User: The target is a PNPLA domain-containing protein from Actinomycetota.

Target sequence: MRLRRRHSPDDLRYVQPLGLALGGGGVLGAAHVGVLQVLKERGIEPTIVTGTSAGAAIGAAYAAQMDPYALADKVVIAKWENFGTIAKSPGLGVLESAGLRRTIDLLGGDRLIEDLPVRYGAVATDLLTRESVLIESGSLADAVAASIAVPGLFRPAKAEGRILVDGGLVQNLPIEAAFGMGAQHVIAVRLAPEWDLLPQFRTSVEVHEWELRDDVTLIHPKVGEHSQWVPRDTGELIQLGRVAAEHALDDYPVIAPGPTRAGP

Starting binder: LTRDEESAILSYAFLALYFYFMGDDELGEYFRKLAEASKQKDVLNELLDMFKEARDNNDEEGEQDVKDRMVEIYDET

Structure prediction before any mutation:
């Protein structure tokens, strides 16, 4: 891929507020965990995280400051690879929504978003207004549940007169939301371009334009041969996330401890 | 069907209407067919009739009536 030349920060360790936008992608969301591990290893600490669908769930764990290596174990134990297997029976309804909510609770606990050490927003779709909704206060578990309420798999969430479904319809990669929360630069992790249940989803053009900004660093794990709705090895997905993060971040200069100068 | 299963399938009818509201008749038709396959045809046809009349008359009050009806249907399921 050839990237256009753009202005970007010199060292992401020192850019703040730094946003992390975690895209939707069903079972592919395990790749986000690999990205979080690399960010920690490089001392890059976003203070704003936005997430859509699977990205909202993993983003919640980050916002609660869960260790990304412990998170990898929890995602494996929670059988993340089975996320979306119910979708193989479309039109028959949701069979195990309570199990998924308990998994979300384990990742974020029974917490309020406004009490988290990292600012958090989950993107959902308001079916009544047809607008993007950023949930940045209230129950963390409820915000994640609304963001992952995939049509045909989970009941739409109802909150304050809104009927909410998965945010992938309006902002599958929540870069705009992270800037709206005050980020100066956004690290964006793109799993899939859109839902593969919605092959003609129109909002992907708008998301793509956000990715091209000079104040965005795109991390794009090579998960293109993996359906977000078919169980896959969670460890493999985590590793793909790591590789993509290392590749994207190797293009940034890292300020070495103390100056090392060859001279002007 | 359980209440949770019936409620989850309801999303297809609401998505069909969502895309018709957005002016995307192709995706609206796609979800209309899914709603029919999921036994949501009567719900969707009620909402579509209300929506088409409101749209054809540029009737914002009629569009709000569609939204209010969607909330009522949600609460009934």
């Amino acid at each position: 891929m050839r990237l256009r030349r753009r202005h970007s920060p010199d060292d992401l360790r020192y850019v703040q507020p730094l946003g992390l936008a975690l895209g939707g992608g069903g079972v592919l969301g395990a790749a986000h965990v690999g990205v979080l591990q690399v960010l920690k290893e490089r001392g890059i600490e976003p203070t704003i995280v936005t997430g859509t669908s699977a990205g909202a769930a993993i983003g919640a764990a980050y916002a609660a400051q869960m260790d990304p290596y412990a998170l990898a174990d929890k995602v494996v134990i929670a059988k993340w690879e089975n996320f979306g297997t119910i979708a193989k029976s479309p039109g028959l309804g949701v069979l195990e929504s309570a199990g998924l909510r308990r998994t979300i609770d384990l990742l974020g606990g029974d917490r309020l978003i406004e009490d988290l050490p990292v600012r958090y927003g989950a993107v959902a779709t308001d079916l009544l207004t047809r607008e993007s909704v950023l949930i940045e206060s209230g129950s963390l578990a409820d915000a994640v549940a609304a963001s992952i309420a995939v049509p045909g798999l989970f009941r739409p969430a109802k909150a304050e007169g809104r009927i909410l479904v998965d945010g992938g319809l309006v902002q599958n990669l929540p870069i705009e939301a992270a800037f709206g929360m005050g980020a100066q630069h956004v690290i964006a992790v793109r799993l899939a371009p859109e839902w593969d249940l919605l092959p003609q989803f129109r909002t992907s053009v708008e998301v793509h334009e956000w990715e091209l900004r000079d104040d965005v660093t795109l991390i794009h794990p090579k998960v293109g041969e993996h359906s977000q709705w078919v169980p896959r090895d969670t460890g493999e997905l985590i590793q793909l996330g790591r590789v993509a993060a290392e590749h994207a971040l190797d293009d940034y200069p890292v300020i070495a401890p103390g100056p090392t100068r060859a001279g002007p | 069907l359980t209440r949770d299963e019936e409620s989850a399938i309801l999303s297809y009818a609401f998505l069909a209407l969502y895309f018709y509201f957005m002016g995307d008749d192709e995706l609206g038709e796609y979800f209309r067919k899914l709603a029919e396959a999921s036994k949501q045809k009567d719900v969707l046809n009620e909402l579509l009739d209300m929506f088409k009349e409101a749209r054809d008359n540029n009737d914002e009050e009629g569009e709000q009536d569609v939204k209010d009806r969607m909330v009522e249907i949600y609460d009934e399921t």

All structures and binding changes discussed here are computational predictions, not experimental observations.

What does Ile9→His do in the binder?

Expert: It is expected to make a weaker binder, so the starting design remains the parent sequence. Ile9, in helix 1, rests against target Gly91, whereas the histidine candidate cannot be placed reliably. A polar ring may suit this loop less well than a hydrocarbon side chain.

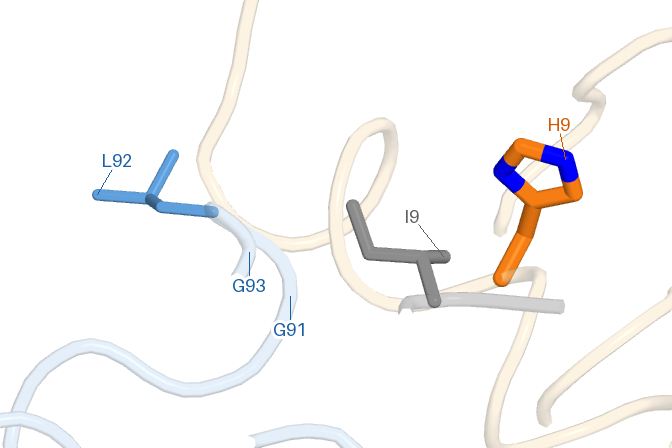
Ile9→His overlaid on the parent pose near target Gly91, Leu92 and Gly93, with the old side chain gray, the new one orange and target residues blue. Dashes in these pictures mark polar contacts in a single prediction; a bond that most other predictions lack is treated as absent in the text.

User: What about Met22→Asp with Phe31→Tyr?

Expert: This candidate scores above the parent sequence and replaces it. In helix 1, Asp22 keeps methionine's contact with target Arg130 and adds a salt bridge. In helix 2, Tyr31 lies against target Leu198 as phenylalanine does, while binder Phe19 loses target Phe201. The charge pairing may help, but neither replacement is tested alone.

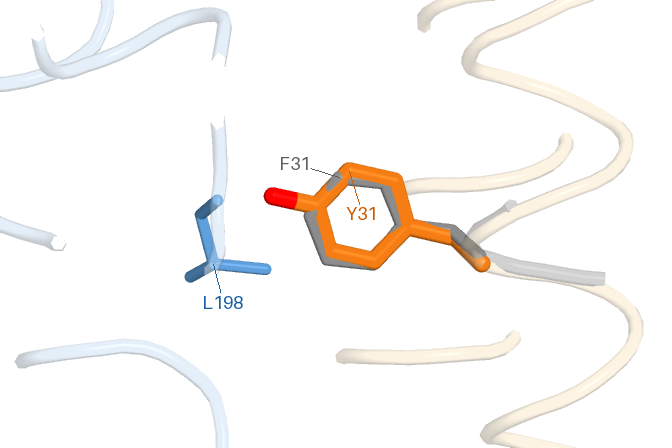
Phe31→Tyr beside target Leu198.

User: How do Ala8→Ser and Ser11→Trp fare?

Expert: The pair is predicted to be very damaging and is dropped. In the parent sequence, both helix 1 residues hydrogen-bond to the backbone of target Gly152 and nestle against its loop. The candidate has no dependable pose, perhaps because tryptophan is too bulky for such a close approach.

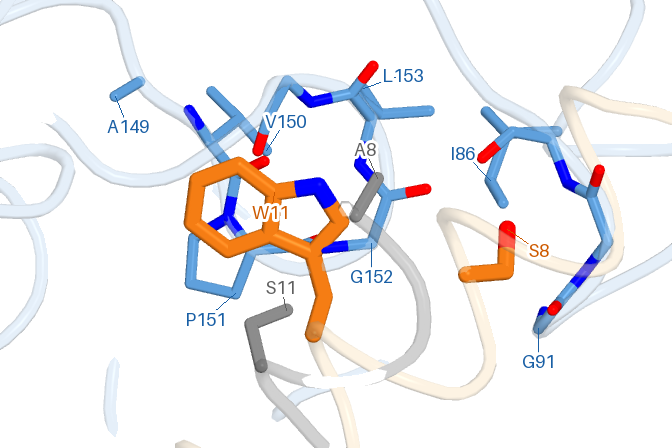
Ala8→Ser and Ser11→Trp overlaid on the parent pose near target Pro151, Gly152, Leu153 and Phe154.

User: And Phe21→Gly with Tyr74→Phe?

Expert: This is expected to be a stronger binder, and both replacements carry forward. Position 21 exchanges ring packing against target Arg130 for a hydrogen bond from its own backbone. In helix 4, Phe74 loses tyrosine's hydrogen bonds but still meets target Arg155, Pro156, Lys158 and Ile163, suggesting that the ring matters more than the hydroxyl. Binder Phe14 also gains contact with target Leu128 as binder Met70 loses it.

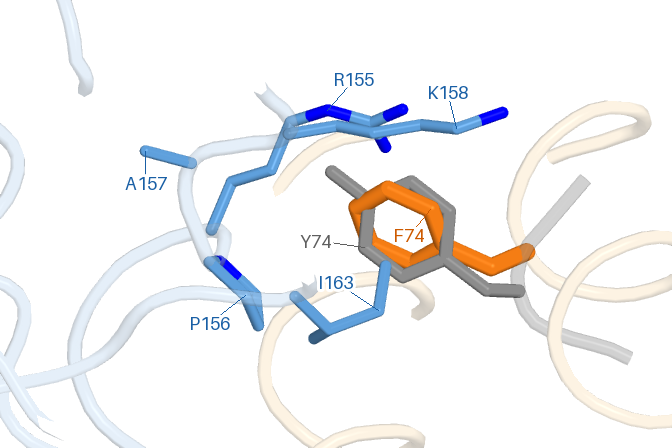
Tyr74→Phe among target Arg155, Pro156, Lys158 and Ile163.

User: What happens with Ser11→Asp and Phe74→Val?

Expert: The candidate scores far below the parent sequence. Asp11 forms salt bridges with target Arg155 and Lys158 but gives up the Gly152 hydrogen bond and Pro151 contact. Val74 only grazes target Lys158. The new charge pairs apparently cannot make up for the lost close fit.

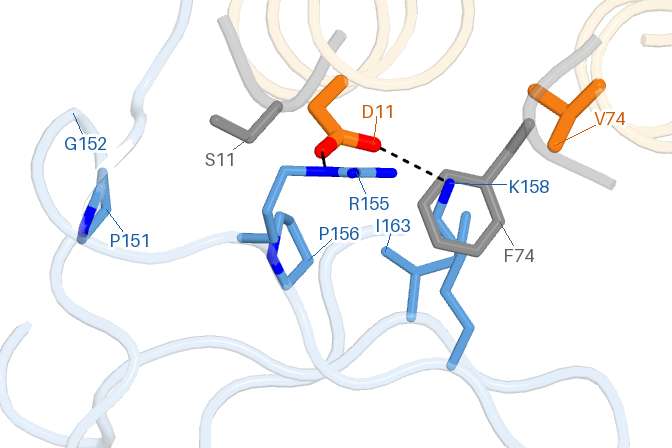
Ser11→Asp and Phe74→Val with target Pro151, Gly152, Arg155 and Lys158.

User: What of Tyr18→Arg, Gly21→Ser and Phe74→Tyr?

Expert: Together they are expected to give a much weaker binder, and the pose shifts. Arg18, in helix 1, bonds to the backbone of target Leu128, but loses Leu127 and brings positive charge close to Arg130. Ser21 loses glycine's bond to that same target arginine, while Tyr74 recovers hydrogen bonds. Charge repulsion is a plausible contributor.

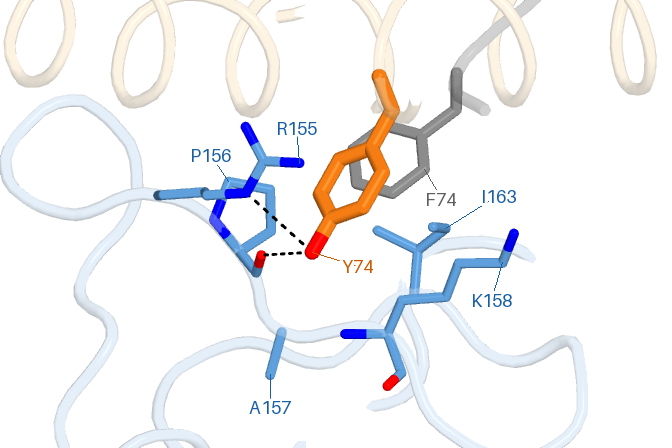
Phe74→Tyr beside target Arg155, Pro156 and Lys158.

User: How about Ser7→Asp, Tyr12→Gln and Phe19→Asp?

Expert: These helix 1 replacements are predicted to be severely damaging. In the parent sequence, Ser7 hydrogen-bonds to target Arg155, while Tyr12 and Phe19 touch target Gly152 and Phe201, respectively. No reliable arrangement emerges for the candidate, so blaming the exchange of two aromatic rings for polar groups is only an inference.

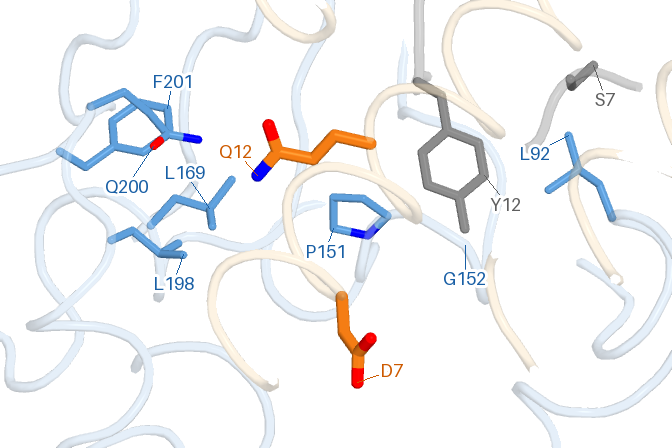
Tyr12→Gln and Ser7→Asp, with target residues including Leu92, Pro151 and Gly152.

User: What do Ser11→Leu and Gly21→Phe do?

Expert: They score far below the parent sequence, with no trustworthy pose. Leucine lacks the hydroxyl that serine offers target Gly152 and may crowd that loop. Gly21's bond to target Arg130 may also be lost, but earlier parents accommodate Phe21, which makes position 11 the likelier cause.

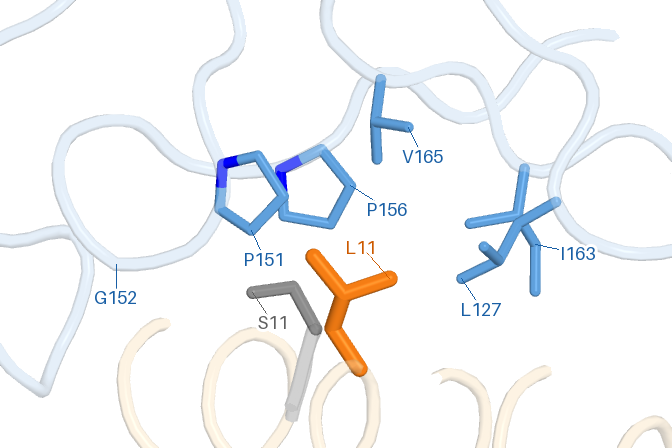
Ser11→Leu near target Pro151, Gly152 and Pro156.

User: And Tyr18→Leu, Asp22→Ala and Tyr30→Phe?

Expert: This candidate is expected to be a weaker binder. Leu18 retains target Leu127 and Arg130 and adds Phe201. Before and after, position 22 only brushes target Arg130, and position 30 has no lasting contact. Binder Ser11 and Gly21 lose their hydrogen bonds to the target, however, so the cost may lie in how helix 1 sits.

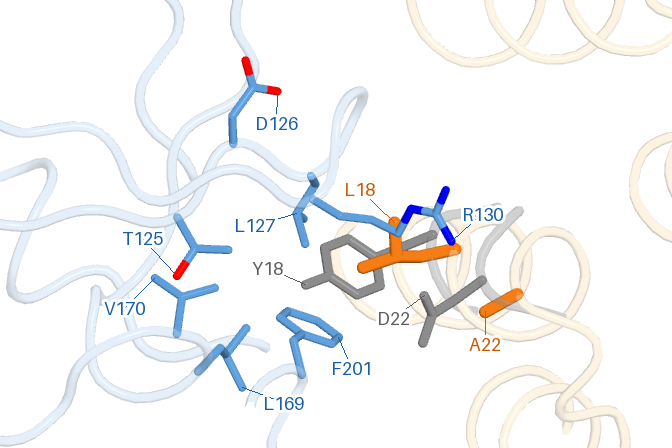
Tyr18→Leu and Asp22→Ala near target Leu127, Arg130 and Phe201.

User: What about Asp22→Ala alone?

Expert: It is predicted to be advantageous and joins the parent sequence. Both residues scarcely reach target Arg130, the earlier salt bridge having already gone, so contacts do not explain the gain. The result does suggest that the previous candidate suffers from its other replacements.

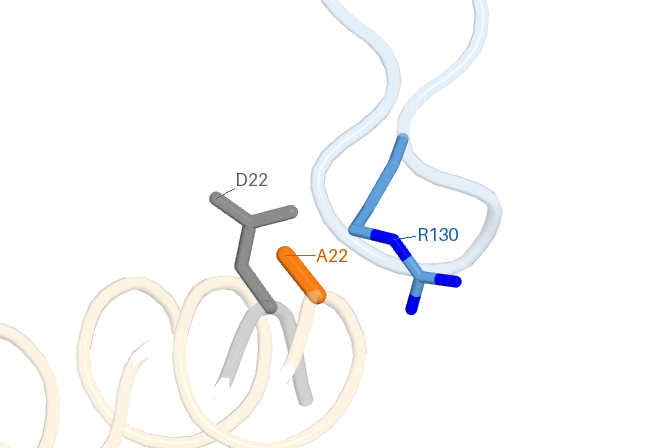
Asp22→Ala beside target Arg130.

User: How does Ser11→Ile with Asp75→Tyr compare?

Expert: It scores far below the parent sequence and cannot be positioned with confidence. Isoleucine cannot reproduce serine's side-chain hydrogen bond to target Gly152, and tyrosine removes the helix 4 charge that pairs with target Lys158. Either loss could matter.

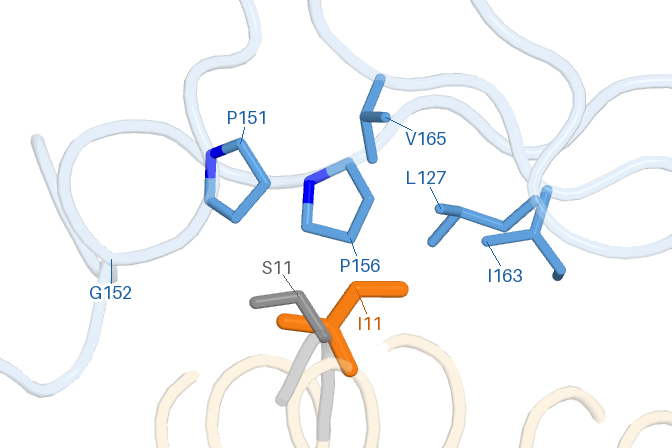
Ser11→Ile near target Pro151, Gly152 and Pro156.

User: What comes of Tyr12→Leu, Tyr18→Met and Gly21→Asp?

Expert: The combination is predicted to be highly damaging. Leu12 adds target Pro151 to the existing Gly152 contact, and Asp21 gains a salt bridge with target Arg130. Met18, though, reaches only target Arg130, where tyrosine also covers Thr125 and Leu127. Binder Leu15 loses target Leu127 too, so thinner packing on this strand may outweigh the gains.

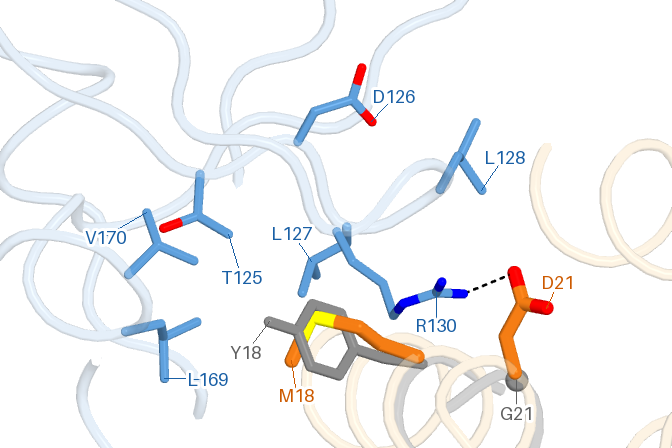
Tyr18→Met and Gly21→Asp near target Thr125, Leu127 and Arg130.

User: And Tyr18→Leu, Tyr30→Lys and Phe74→Trp?

Expert: A much weaker binder is expected, with no convincing pose. In the parent sequence, Tyr18 covers the target's Leu127 region, Tyr30 touches target Gln200, and Phe74 fits against the target's Pro156 and Ile163 patch. Leucine may fill too little space and tryptophan too much, but their effects cannot be separated.

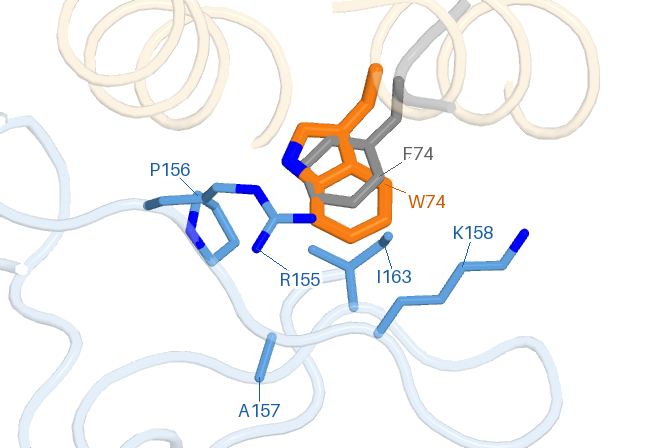
Phe74→Trp among target Arg155, Pro156, Lys158 and Ile163.

User: What about Ser7→Ala, Tyr12→Leu and Gly21→Asp?

Expert: This candidate scores above the parent sequence and takes its place. Ala7 still touches target Arg155 without serine's hydrogen bond, and binder Asp4 now pairs with that arginine. Leu12 adds target Pro151, Asp21 trades a backbone bond for a salt bridge with target Arg130, and binder Ala8 regains its backbone bond to target Gly152. Leu12 and Asp21 also occur in the unfavorable Met18 candidate, so the difference points to keeping Tyr18, adding Ala7, or both.

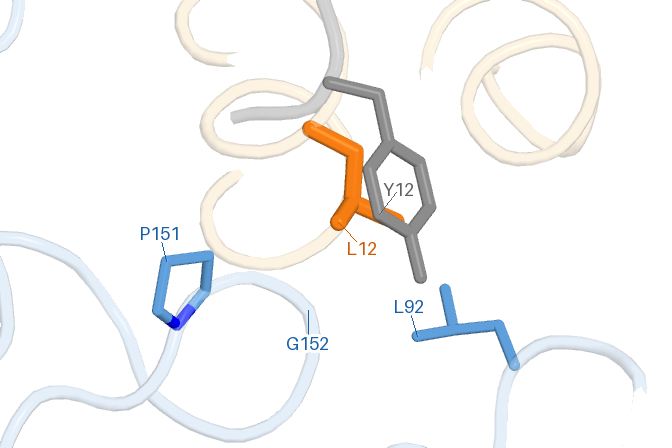
Tyr12→Leu beside target Leu92, Pro151 and Gly152.

User: How do Ala7→Ser, Ala22→Arg and Leu44→Phe fare?

Expert: They are predicted to be damaging and are not kept. Ser7 restores a hydrogen bond to target Arg155, Arg22 touches target Arg130 as alanine does, and position 44, in helix 3, makes no consistent target contact either way. Binder Glu5 loses target Val94. Neighboring arginines may be unfavorable, but the contacts give no clear explanation.

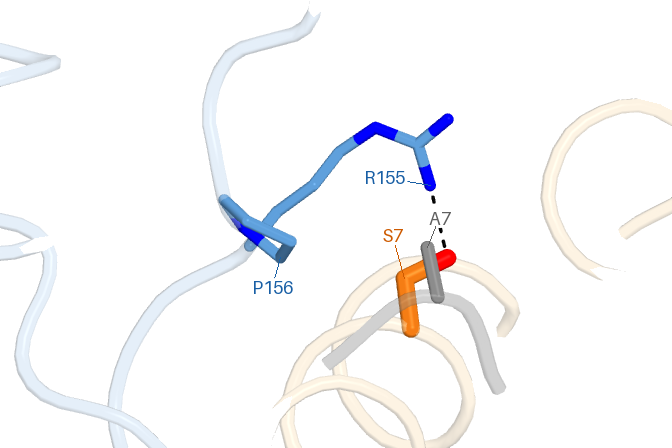
Ala7→Ser beside target Arg155 and Pro156.

User: Which design ranks highest overall?

Expert: The one carrying Ser7→Ala, Tyr12→Leu, Phe21→Asp, Met22→Ala, Phe31→Tyr and Tyr74→Phe relative to the start. It is expected to be a much stronger binder than the starting design, and its interface is predicted with confidence.

Its sequence: LTRDEEAAILSLAFLALYFYDAGDDELGEYYRKLAEASKQKDVLNELLDMFKEARDNNDEEGEQDVKDRMVEIFDET

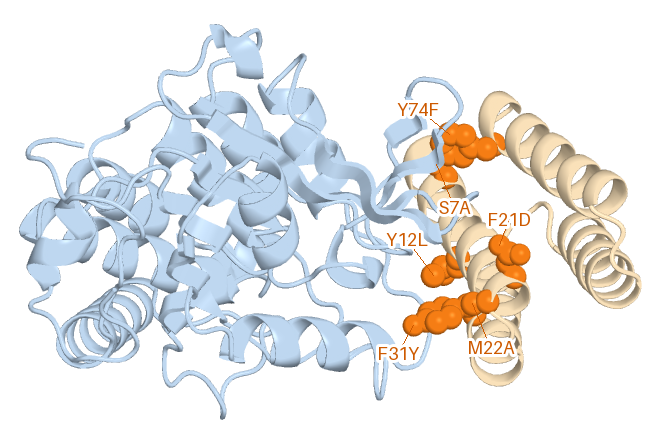
The final complex, with the target pale blue, the binder pale orange and side chains that differ from the start as orange spheres.

User: What does this target want from a binder?

Expert: The predictions favor an interface carried by helices 1 and 4. Helix 1 approaches the target's Pro151 and Gly152 loop through small residues, Ala8 and Ser11, which hydrogen-bond to its backbone. Binder Ile9, Leu12, Phe14 and Leu15 supply hydrophobic packing around them. Further along, Tyr18 spans target Leu127 and Arg130, and the favored neighbors for that arginine are an acidic Asp21 and a small, neutral Ala22.

On helix 4, the predictions favor Phe74 against target Pro156, Lys158 and Ile163, with binder Lys67 and Val71 on target Leu128. Binder Asp4 and Asp75 complement the positive charges of target Arg155 and Lys158.

They argue against histidine at binder position 9, larger or charged residues at 11, replacing Tyr18, valine or tryptophan at 74, and arginine near target Arg130. Apart from histidine, these warnings come from combined replacements, with the most consistent evidence at positions 11 and 18. Added salt bridges appear in both higher- and lower-scoring candidates, so the predictions favor them only where the close loop fit and aromatic packing survive.